A minibinder against a low molecular weight phosphotyrosine protein phosphatase

The target was the low molecular weight phosphotyrosine protein phosphatase from Pancrustacea.

Target sequence: MSEKKKALFICLGNICRSPIAEAVFLKAIDTAGVADQWEVDSAAIGSWHVGRSPDHRALATMKKHDLPYSNKARQIKKADFEHYDYIFGMDGENIADLKERAPKGDSKAKILLLGDFDPQQPGAIIRDPYYDSGSEGFEQCYVQCVRCCDAFLSKAQKGEI

Starting binder sequence: QVDEELVANLTFKQTIAYVMEFVKKNKKKMSDQEIQEVIDQMQRAWRKKHGDKPTEDDGPPPQ

All structures and binding outcomes described here were predicted by computer, and none was measured.

The first mutant carried V19->L in the binder's second helix, and its predicted binding improved. Both valine and leucine lay against target Y131, while the binder's terminal Q63 lost its contact with target G13. The longer leucine may have fitted the aromatic ring better, although it found no new partner. This mutant became the incumbent, the best design so far and the basis for further changes.

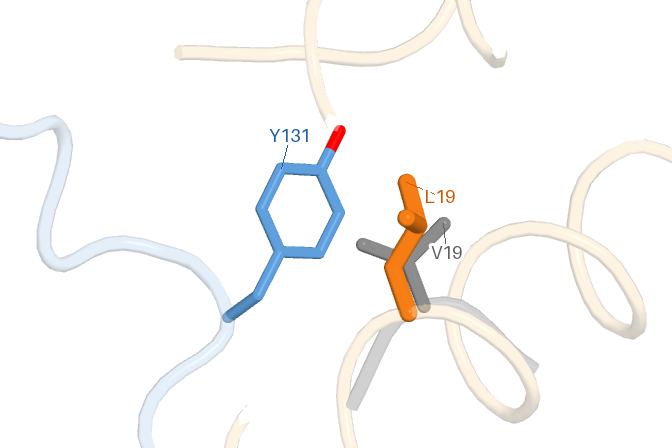
V19->L beside target Y131, with the old side chain in gray, the new one in orange and the target in blue. These views use one predicted model apiece and draw its polar contacts as dashes; only those that persist from model to model count as bonds in the text.

The mutant combining L19->A and M20->W was predicted to bind far less avidly than the incumbent. Both original side chains had rested on target Y131, and the mutant could not be placed reliably on the target. Shrinking one and enlarging its neighbor may have spoiled the fit around that ring, but neither change was tested alone. Both were discarded.

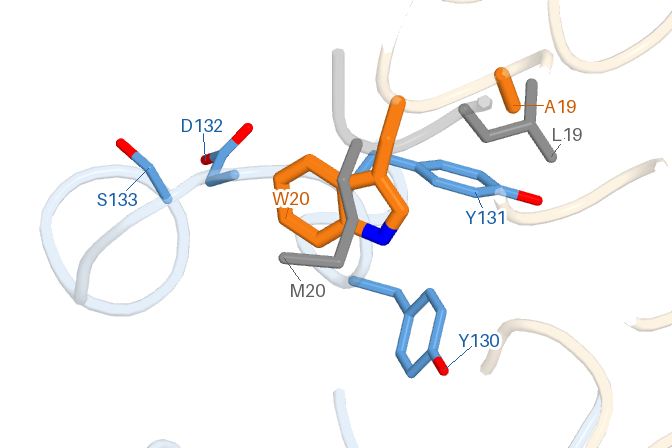
L19->A and M20->W near target Y130, Y131, D132 and S133.

Once P60->Y was introduced into the binder's C-terminal loop, the modelled interaction persisted essentially unaltered. Tyrosine leaned on target W48 as proline had done. Either ring can offer a surface to tryptophan, and the larger one apparently added nothing, so proline stayed.

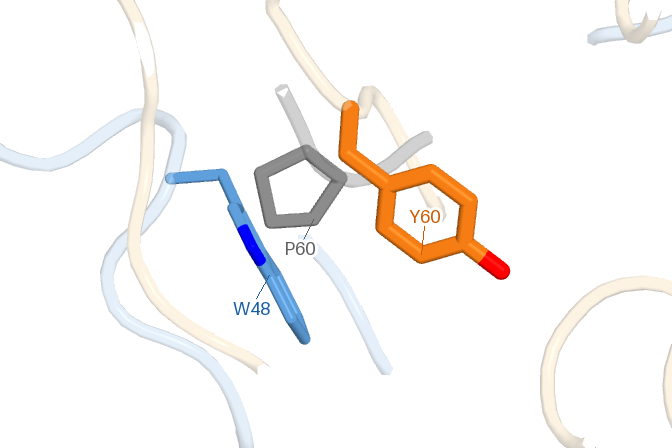
P60->Y beside target W48.

Together, I16->M, Q43->R and R44->E seemed to hurt predicted binding. In the second helix, methionine made fuller contact with target Y130 and Y131 than isoleucine had. In the third, arginine at position 43 still touched target L12 but lost glutamine's hydrogen bond to Y131, and glutamate at 44 gave up the salt bridge to target E93. Binder K27 also parted from target D132. The polar losses plausibly outweighed the added packing, and the incumbent stood.

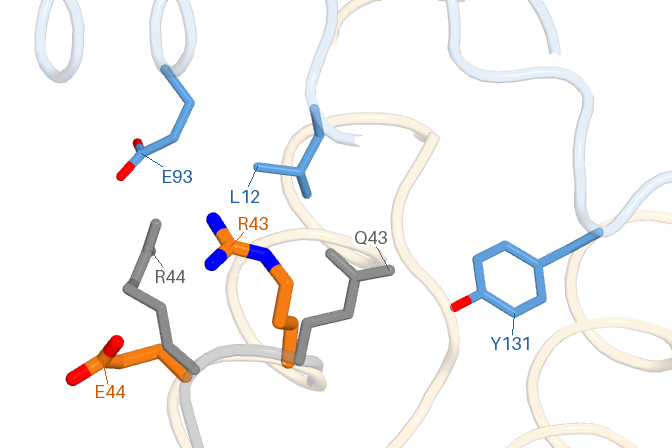
Q43->R and R44->E with target L12, E93 and Y131.

Predicted affinity for the mutant with D32->Q and P60->F was compromised. Binder D32, in the third helix, had formed a salt bridge with target R127 and a hydrogen bond with Q140. Glutamine hydrogen-bonded to R127 but lacked both the charge and the link to Q140. In the loop, phenylalanine failed to keep proline's contact with target W48. Either loss could have mattered, despite new contacts from binder Q36 and P62, and neither change was kept.

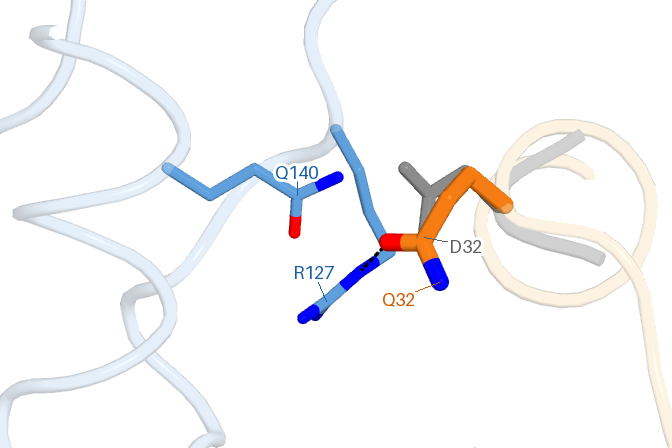
D32->Q with target R127 and Q140.

With I16->E and R44->Y made, the binder was expected to bind about equally well. Where isoleucine had only grazed target Y130 and Y131, glutamate lay against both and hydrogen-bonded to Y130. Tyrosine at position 44 lost the salt bridge to target E93 and found no lasting partner. A gain and a loss may have cancelled, and the incumbent was retained.

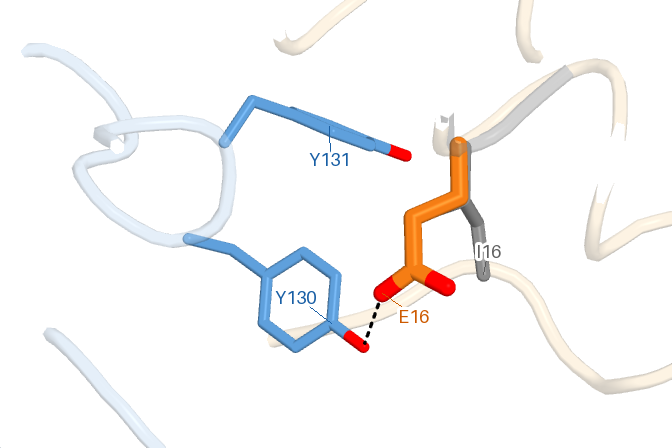
I16->E beside target Y130 and Y131.

For the mutant bearing R44->H, P62->L and Q63->K, computed binding deteriorated. Histidine replaced the salt bridge to target E93 with a hydrogen bond. At the binder's tail, leucine settled on target Y131, which proline had only brushed, and lysine touched the target as lightly as glutamine had. The lost charge pair was a possible cause, although the preceding mutant had lost it without a net penalty. The changes were dropped.

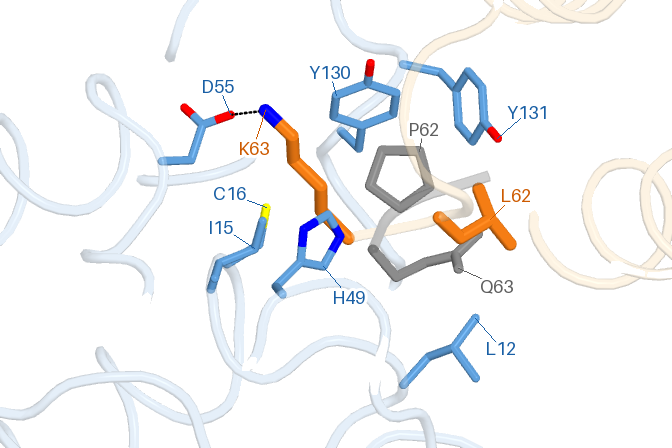
P62->L and Q63->K among target residues including I15, H49, Y130 and Y131.

The I39->V mutant was predicted to bind less avidly than the incumbent. Valine still met target Y131 from the third helix, but with one carbon fewer, and binder K27 lost its salt bridge to target E136. Because this change came alone, it suggested that the extra bulk of isoleucine was useful beside the tyrosine. Isoleucine remained.

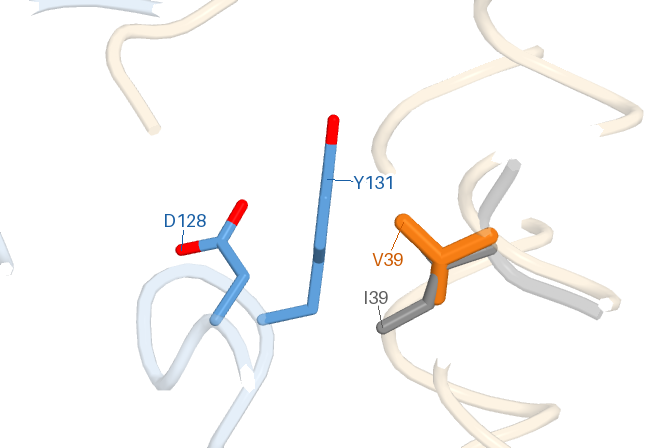
I39->V with target D128 and Y131.

Once K27->N and D32->W were introduced, the modelled interaction weakened greatly. Binder K27, in the second helix, had paired with target D132 and E136, whereas the shorter, neutral asparagine held neither. Tryptophan lay against target R127 without aspartate's salt bridge or its hydrogen bond to Q140. The binder shifted, gaining contact with target W48 and L12 while its I35 and Q36 lost packing. The charge pairs may therefore have helped to hold it in register. The mutant was set aside.

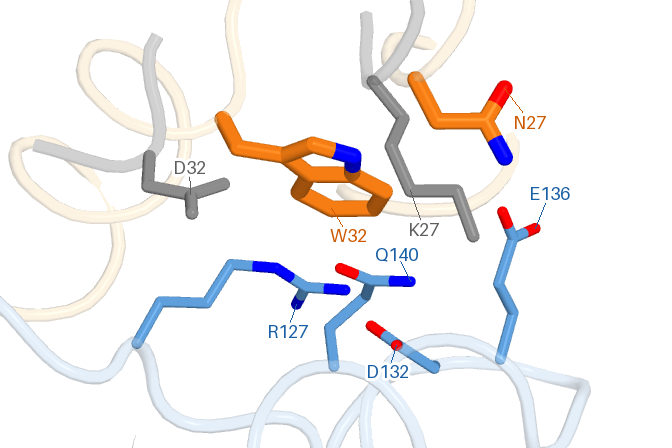
K27->N and D32->W with target R127, D132, E136 and Q140.

The single change D32->L seemed to hurt predicted binding severely, and no dependable bound arrangement emerged. Leucine branches much as aspartate does, but it can neither pair with the charge of target R127 nor hydrogen-bond to Q140. This pointed to a need for a polar group at binder position 32, where aspartate was kept.

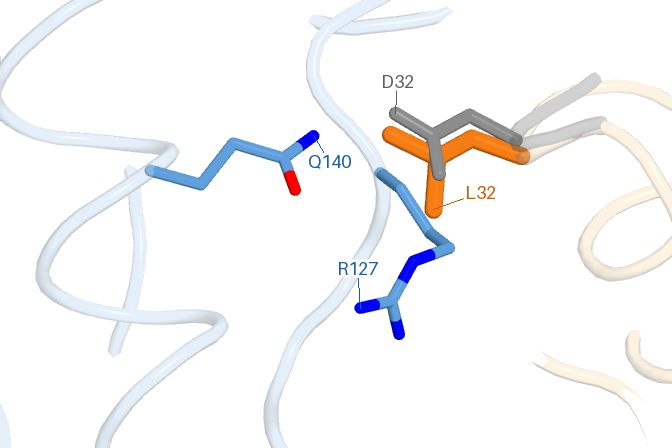
D32->L, laid onto the incumbent's pose, with target R127 and Q140.

Expected affinity for the combination of V23->Y, Q36->T and P60->W was badly compromised, and the binder's placement became uncertain. In the incumbent, V23 of the second helix had skimmed target R127, Y131 and D132, and P60 had rested on target W48. Binder Q36 had reached from the third helix to target D91 and I125 and hydrogen-bonded to the backbone of D128. Threonine may have been too short for that role, or the new rings too bulky. The causes could not be separated, and all three changes were rejected.

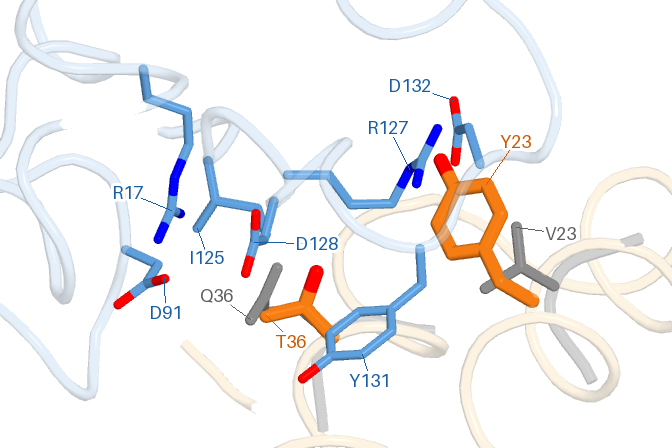
V23->Y and Q36->T, laid onto the incumbent's pose, near target D91, I125, R127, D128, Y131 and D132.

With D40->N and K53->S made, the binder was predicted to bind better. Binder D40, in the third helix, had sat close to the like charges of target D91 and E93. Asparagine kept the contact with E93 and presumably relieved the repulsion. In the loop, where lysine had lacked a steady partner, serine hydrogen-bonded to target S47 and made a backbone hydrogen bond with W48. Binder R47 also gained contact with target L12, and binder Q63 with target G13. Either change could have supplied the benefit, and both passed into the new incumbent.

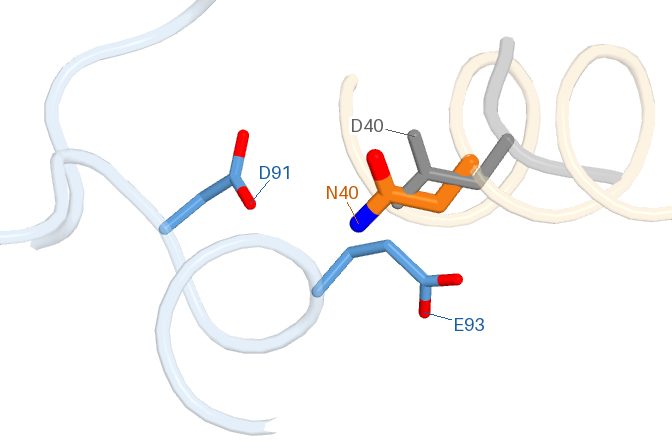
D40->N beside target D91 and E93.

For the Q36->F mutant, predicted binding deteriorated sharply. Phenylalanine touched target D91, I125 and R127, as glutamine had, but could not reproduce the hydrogen bonds to D91 and the D128 backbone. Binder K27 also lost its salt bridge to target D132, and new packing by binder F12 on target W48 and H49 did not compensate. The site evidently called for hydrogen bonding as well as packing, so glutamine stayed.

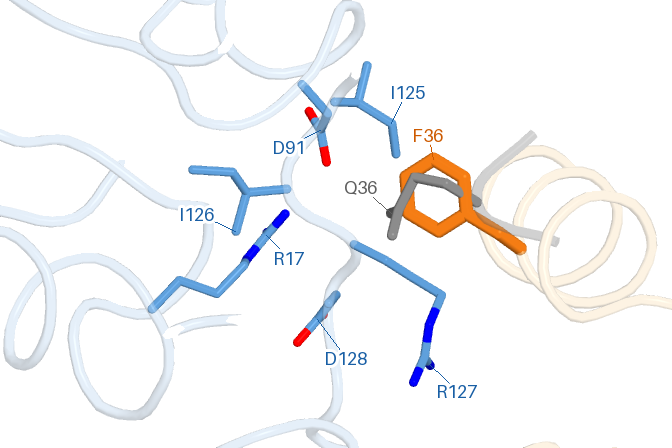
Q36->F among target residues including D91, I125, R127 and D128.

The mutant with Q33->L and D52->H was expected to bind less avidly than the incumbent. Leucine preserved the third helix's contact with target I125. Binder D52, in the loop, had made a salt bridge to target R101, lain against W48 and shared a backbone hydrogen bond with S47, and histidine kept none of these. Binder R47 also let go of target L12 and D97. The loop change looked the likelier cause, though it was not isolated, and neither was adopted.

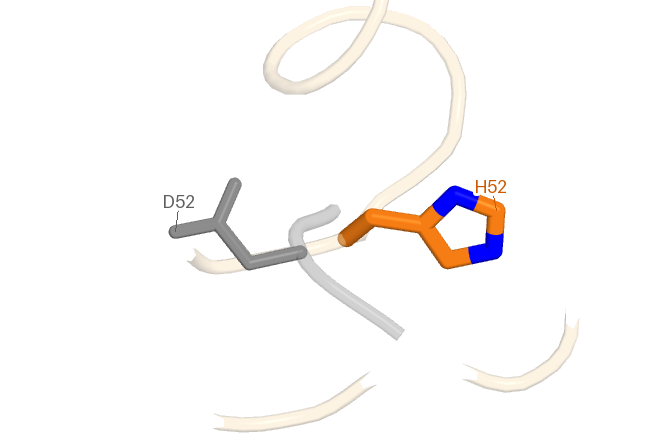
D52->H, with the old binder laid onto the new pose and no target residue near enough to be drawn.

Once I16->V, D32->Q and Q63->M were introduced, the computed interaction persisted much as before. Valine touched target Y131 as well as Y130, and methionine exchanged target G13 for H49 while staying on I15 and Y130. Glutamine at position 32 again traded the salt bridge to target R127 for a hydrogen bond, and binder K27 lost its pairing with target D132. The charge at position 32 thus appeared dispensable in this company, perhaps because new packing offset its loss. The incumbent was unchanged.

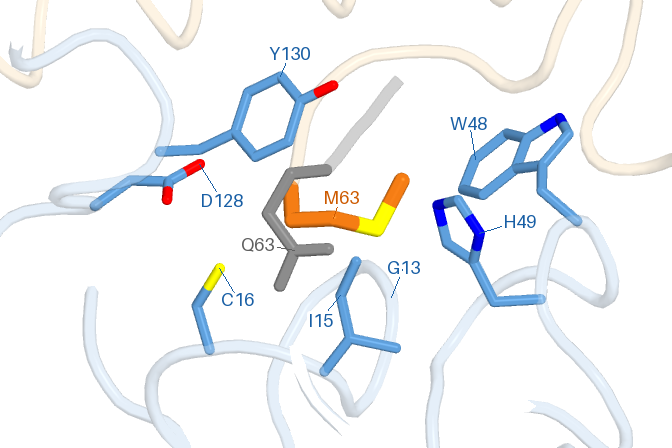
Q63->M among target residues including G13, I15, H49 and Y130.

The changes I35->Y and N40->H seemed to hurt predicted binding greatly, leaving no trustworthy model of the complex. These third-helix positions had packed against target R127 and E93, respectively. Larger, rigid rings may have crowded the helix away from the target, but there were no reliable contacts to confirm this. Neither change was carried forward.

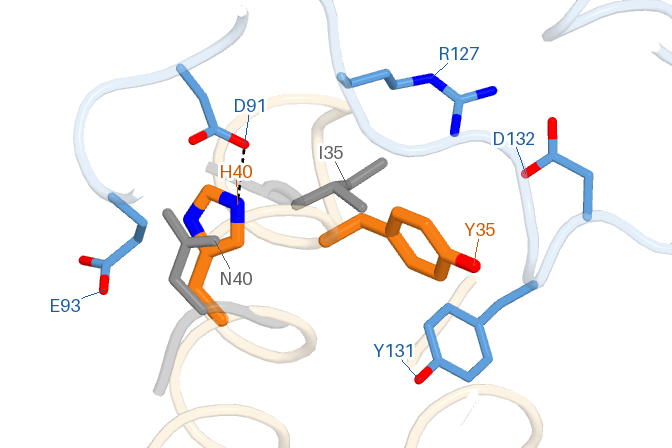
I35->Y and N40->H with target D91, E93, R127, Y131 and D132.

Predicted affinity for the mutant carrying T15->V, I16->T and M20->K, all in the second helix, was improved. Position 15 made no lasting contact before or after. Threonine at 16 lay on target Y131 where isoleucine had lain on Y130, and lysine at 20 preserved methionine's contact with Y131, as its long hydrocarbon stem would allow. Farther off, binder R44 gained a salt bridge to target D97. These modest differences did not reveal which change mattered. The mutant became the incumbent.

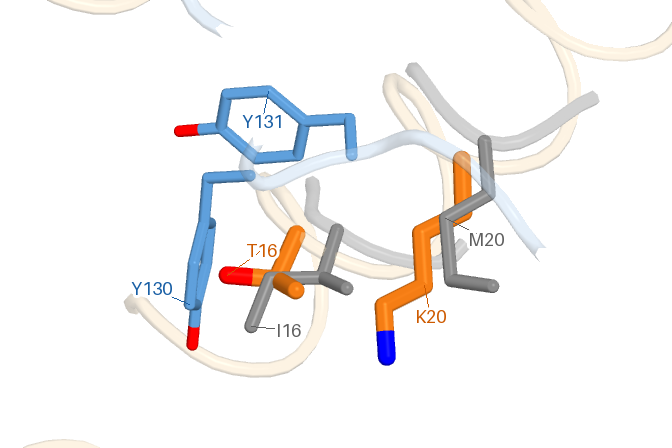
I16->T and M20->K beside target Y130 and Y131.

With K20->I, Q36->H and I39->E made, the binder was expected to bind far worse. Positions 20 and 39 still touched target Y131, although glutamate put a charge where a hydrophobic side chain had been. Histidine stayed against target D91 and I125 but lost glutamine's hydrogen bonds and its contact with R127. Binder I35 also left target R127, and binder R44 left target D97. The result echoed that of phenylalanine at position 36, without proving histidine responsible, and the changes were discarded.

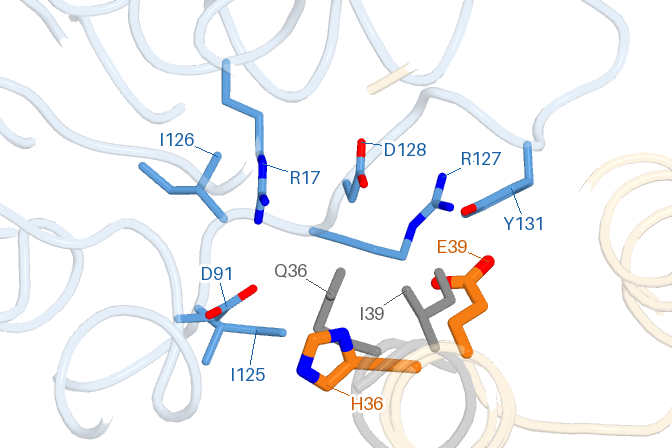
Q36->H and I39->E among target residues including D91, I125, R127, D128 and Y131.

For the V23->K mutant, modelled binding deteriorated steeply. Valine had rested against target D132, and lysine formed a salt bridge with it, but also brought a positive charge close to target R127. That arginine lost its salt bridge to binder D32 and its packing with binder D32 and I35. The new charge pair apparently cost more in disturbed neighbors than it returned, and valine was retained.

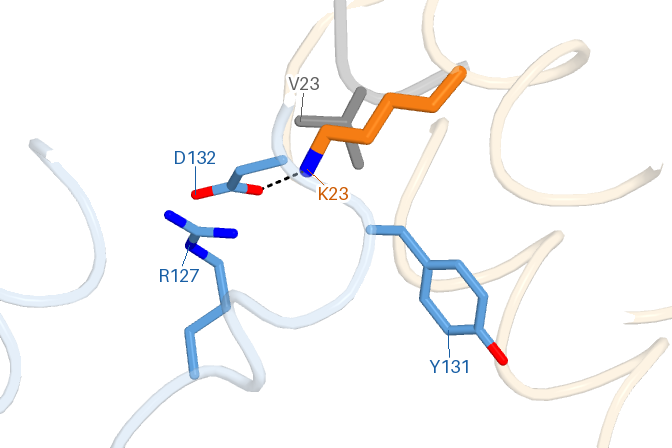
V23->K with target R127, Y131 and D132.

The best design overall carried T15->V, I16->T, V19->L, M20->K, D40->N and K53->S, and it was predicted to bind far better than the starting binder, with a confidently modelled interface.

Final binder sequence: QVDEELVANLTFKQVTAYLKEFVKKNKKKMSDQEIQEVINQMQRAWRKKHGDSPTEDDGPPPQ

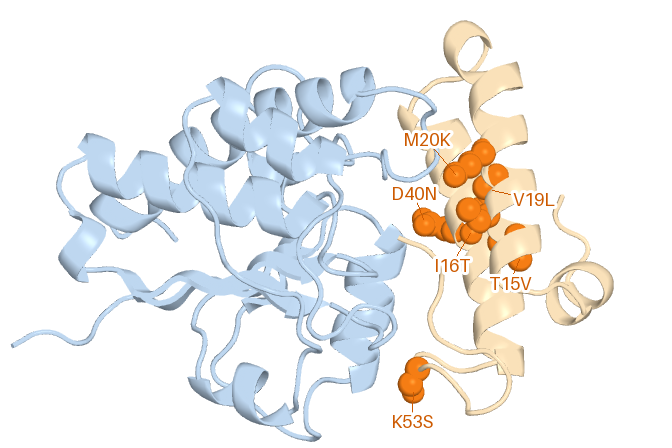
The whole final complex, with the target in pale blue, the binder in pale orange and the side chains that differ from the start as orange spheres.

The predictions favored a binder that surrounded target Y131, with packing from positions 16, 19, 20 and 39 and a hydrogen bond from Q43. Leucine at 19 and isoleucine at 39 each did better than valine, while 16 and 20 accepted polar side chains. Around target R127, they favored aspartate at binder position 32, with glutamine tolerated in one combination, alongside I35, a small uncharged residue at 23, and K27 paired with target D132. Binder position 36 was best served by glutamine, hydrogen-bonded to target D91 and the D128 backbone.

Opposite the target's acidic D91, E93 and D97, the preferred binder offered a neutral N40 and the positive R44 and R47. Its loop paired D52 with target R101 and laid P54 and P61 against target W48, whereas the hydrogen bonds first seen for S53 were not evident in the final model. The predictions argued against hydrophobic replacements at binder positions 32 and 36, and against a positive charge at 23 beside target R127. Less certainly, because those changes came in combinations, they also disfavored acids facing the acidic patch, the loss of binder D52, and bulky rings at positions 20, 23, 35 and 40.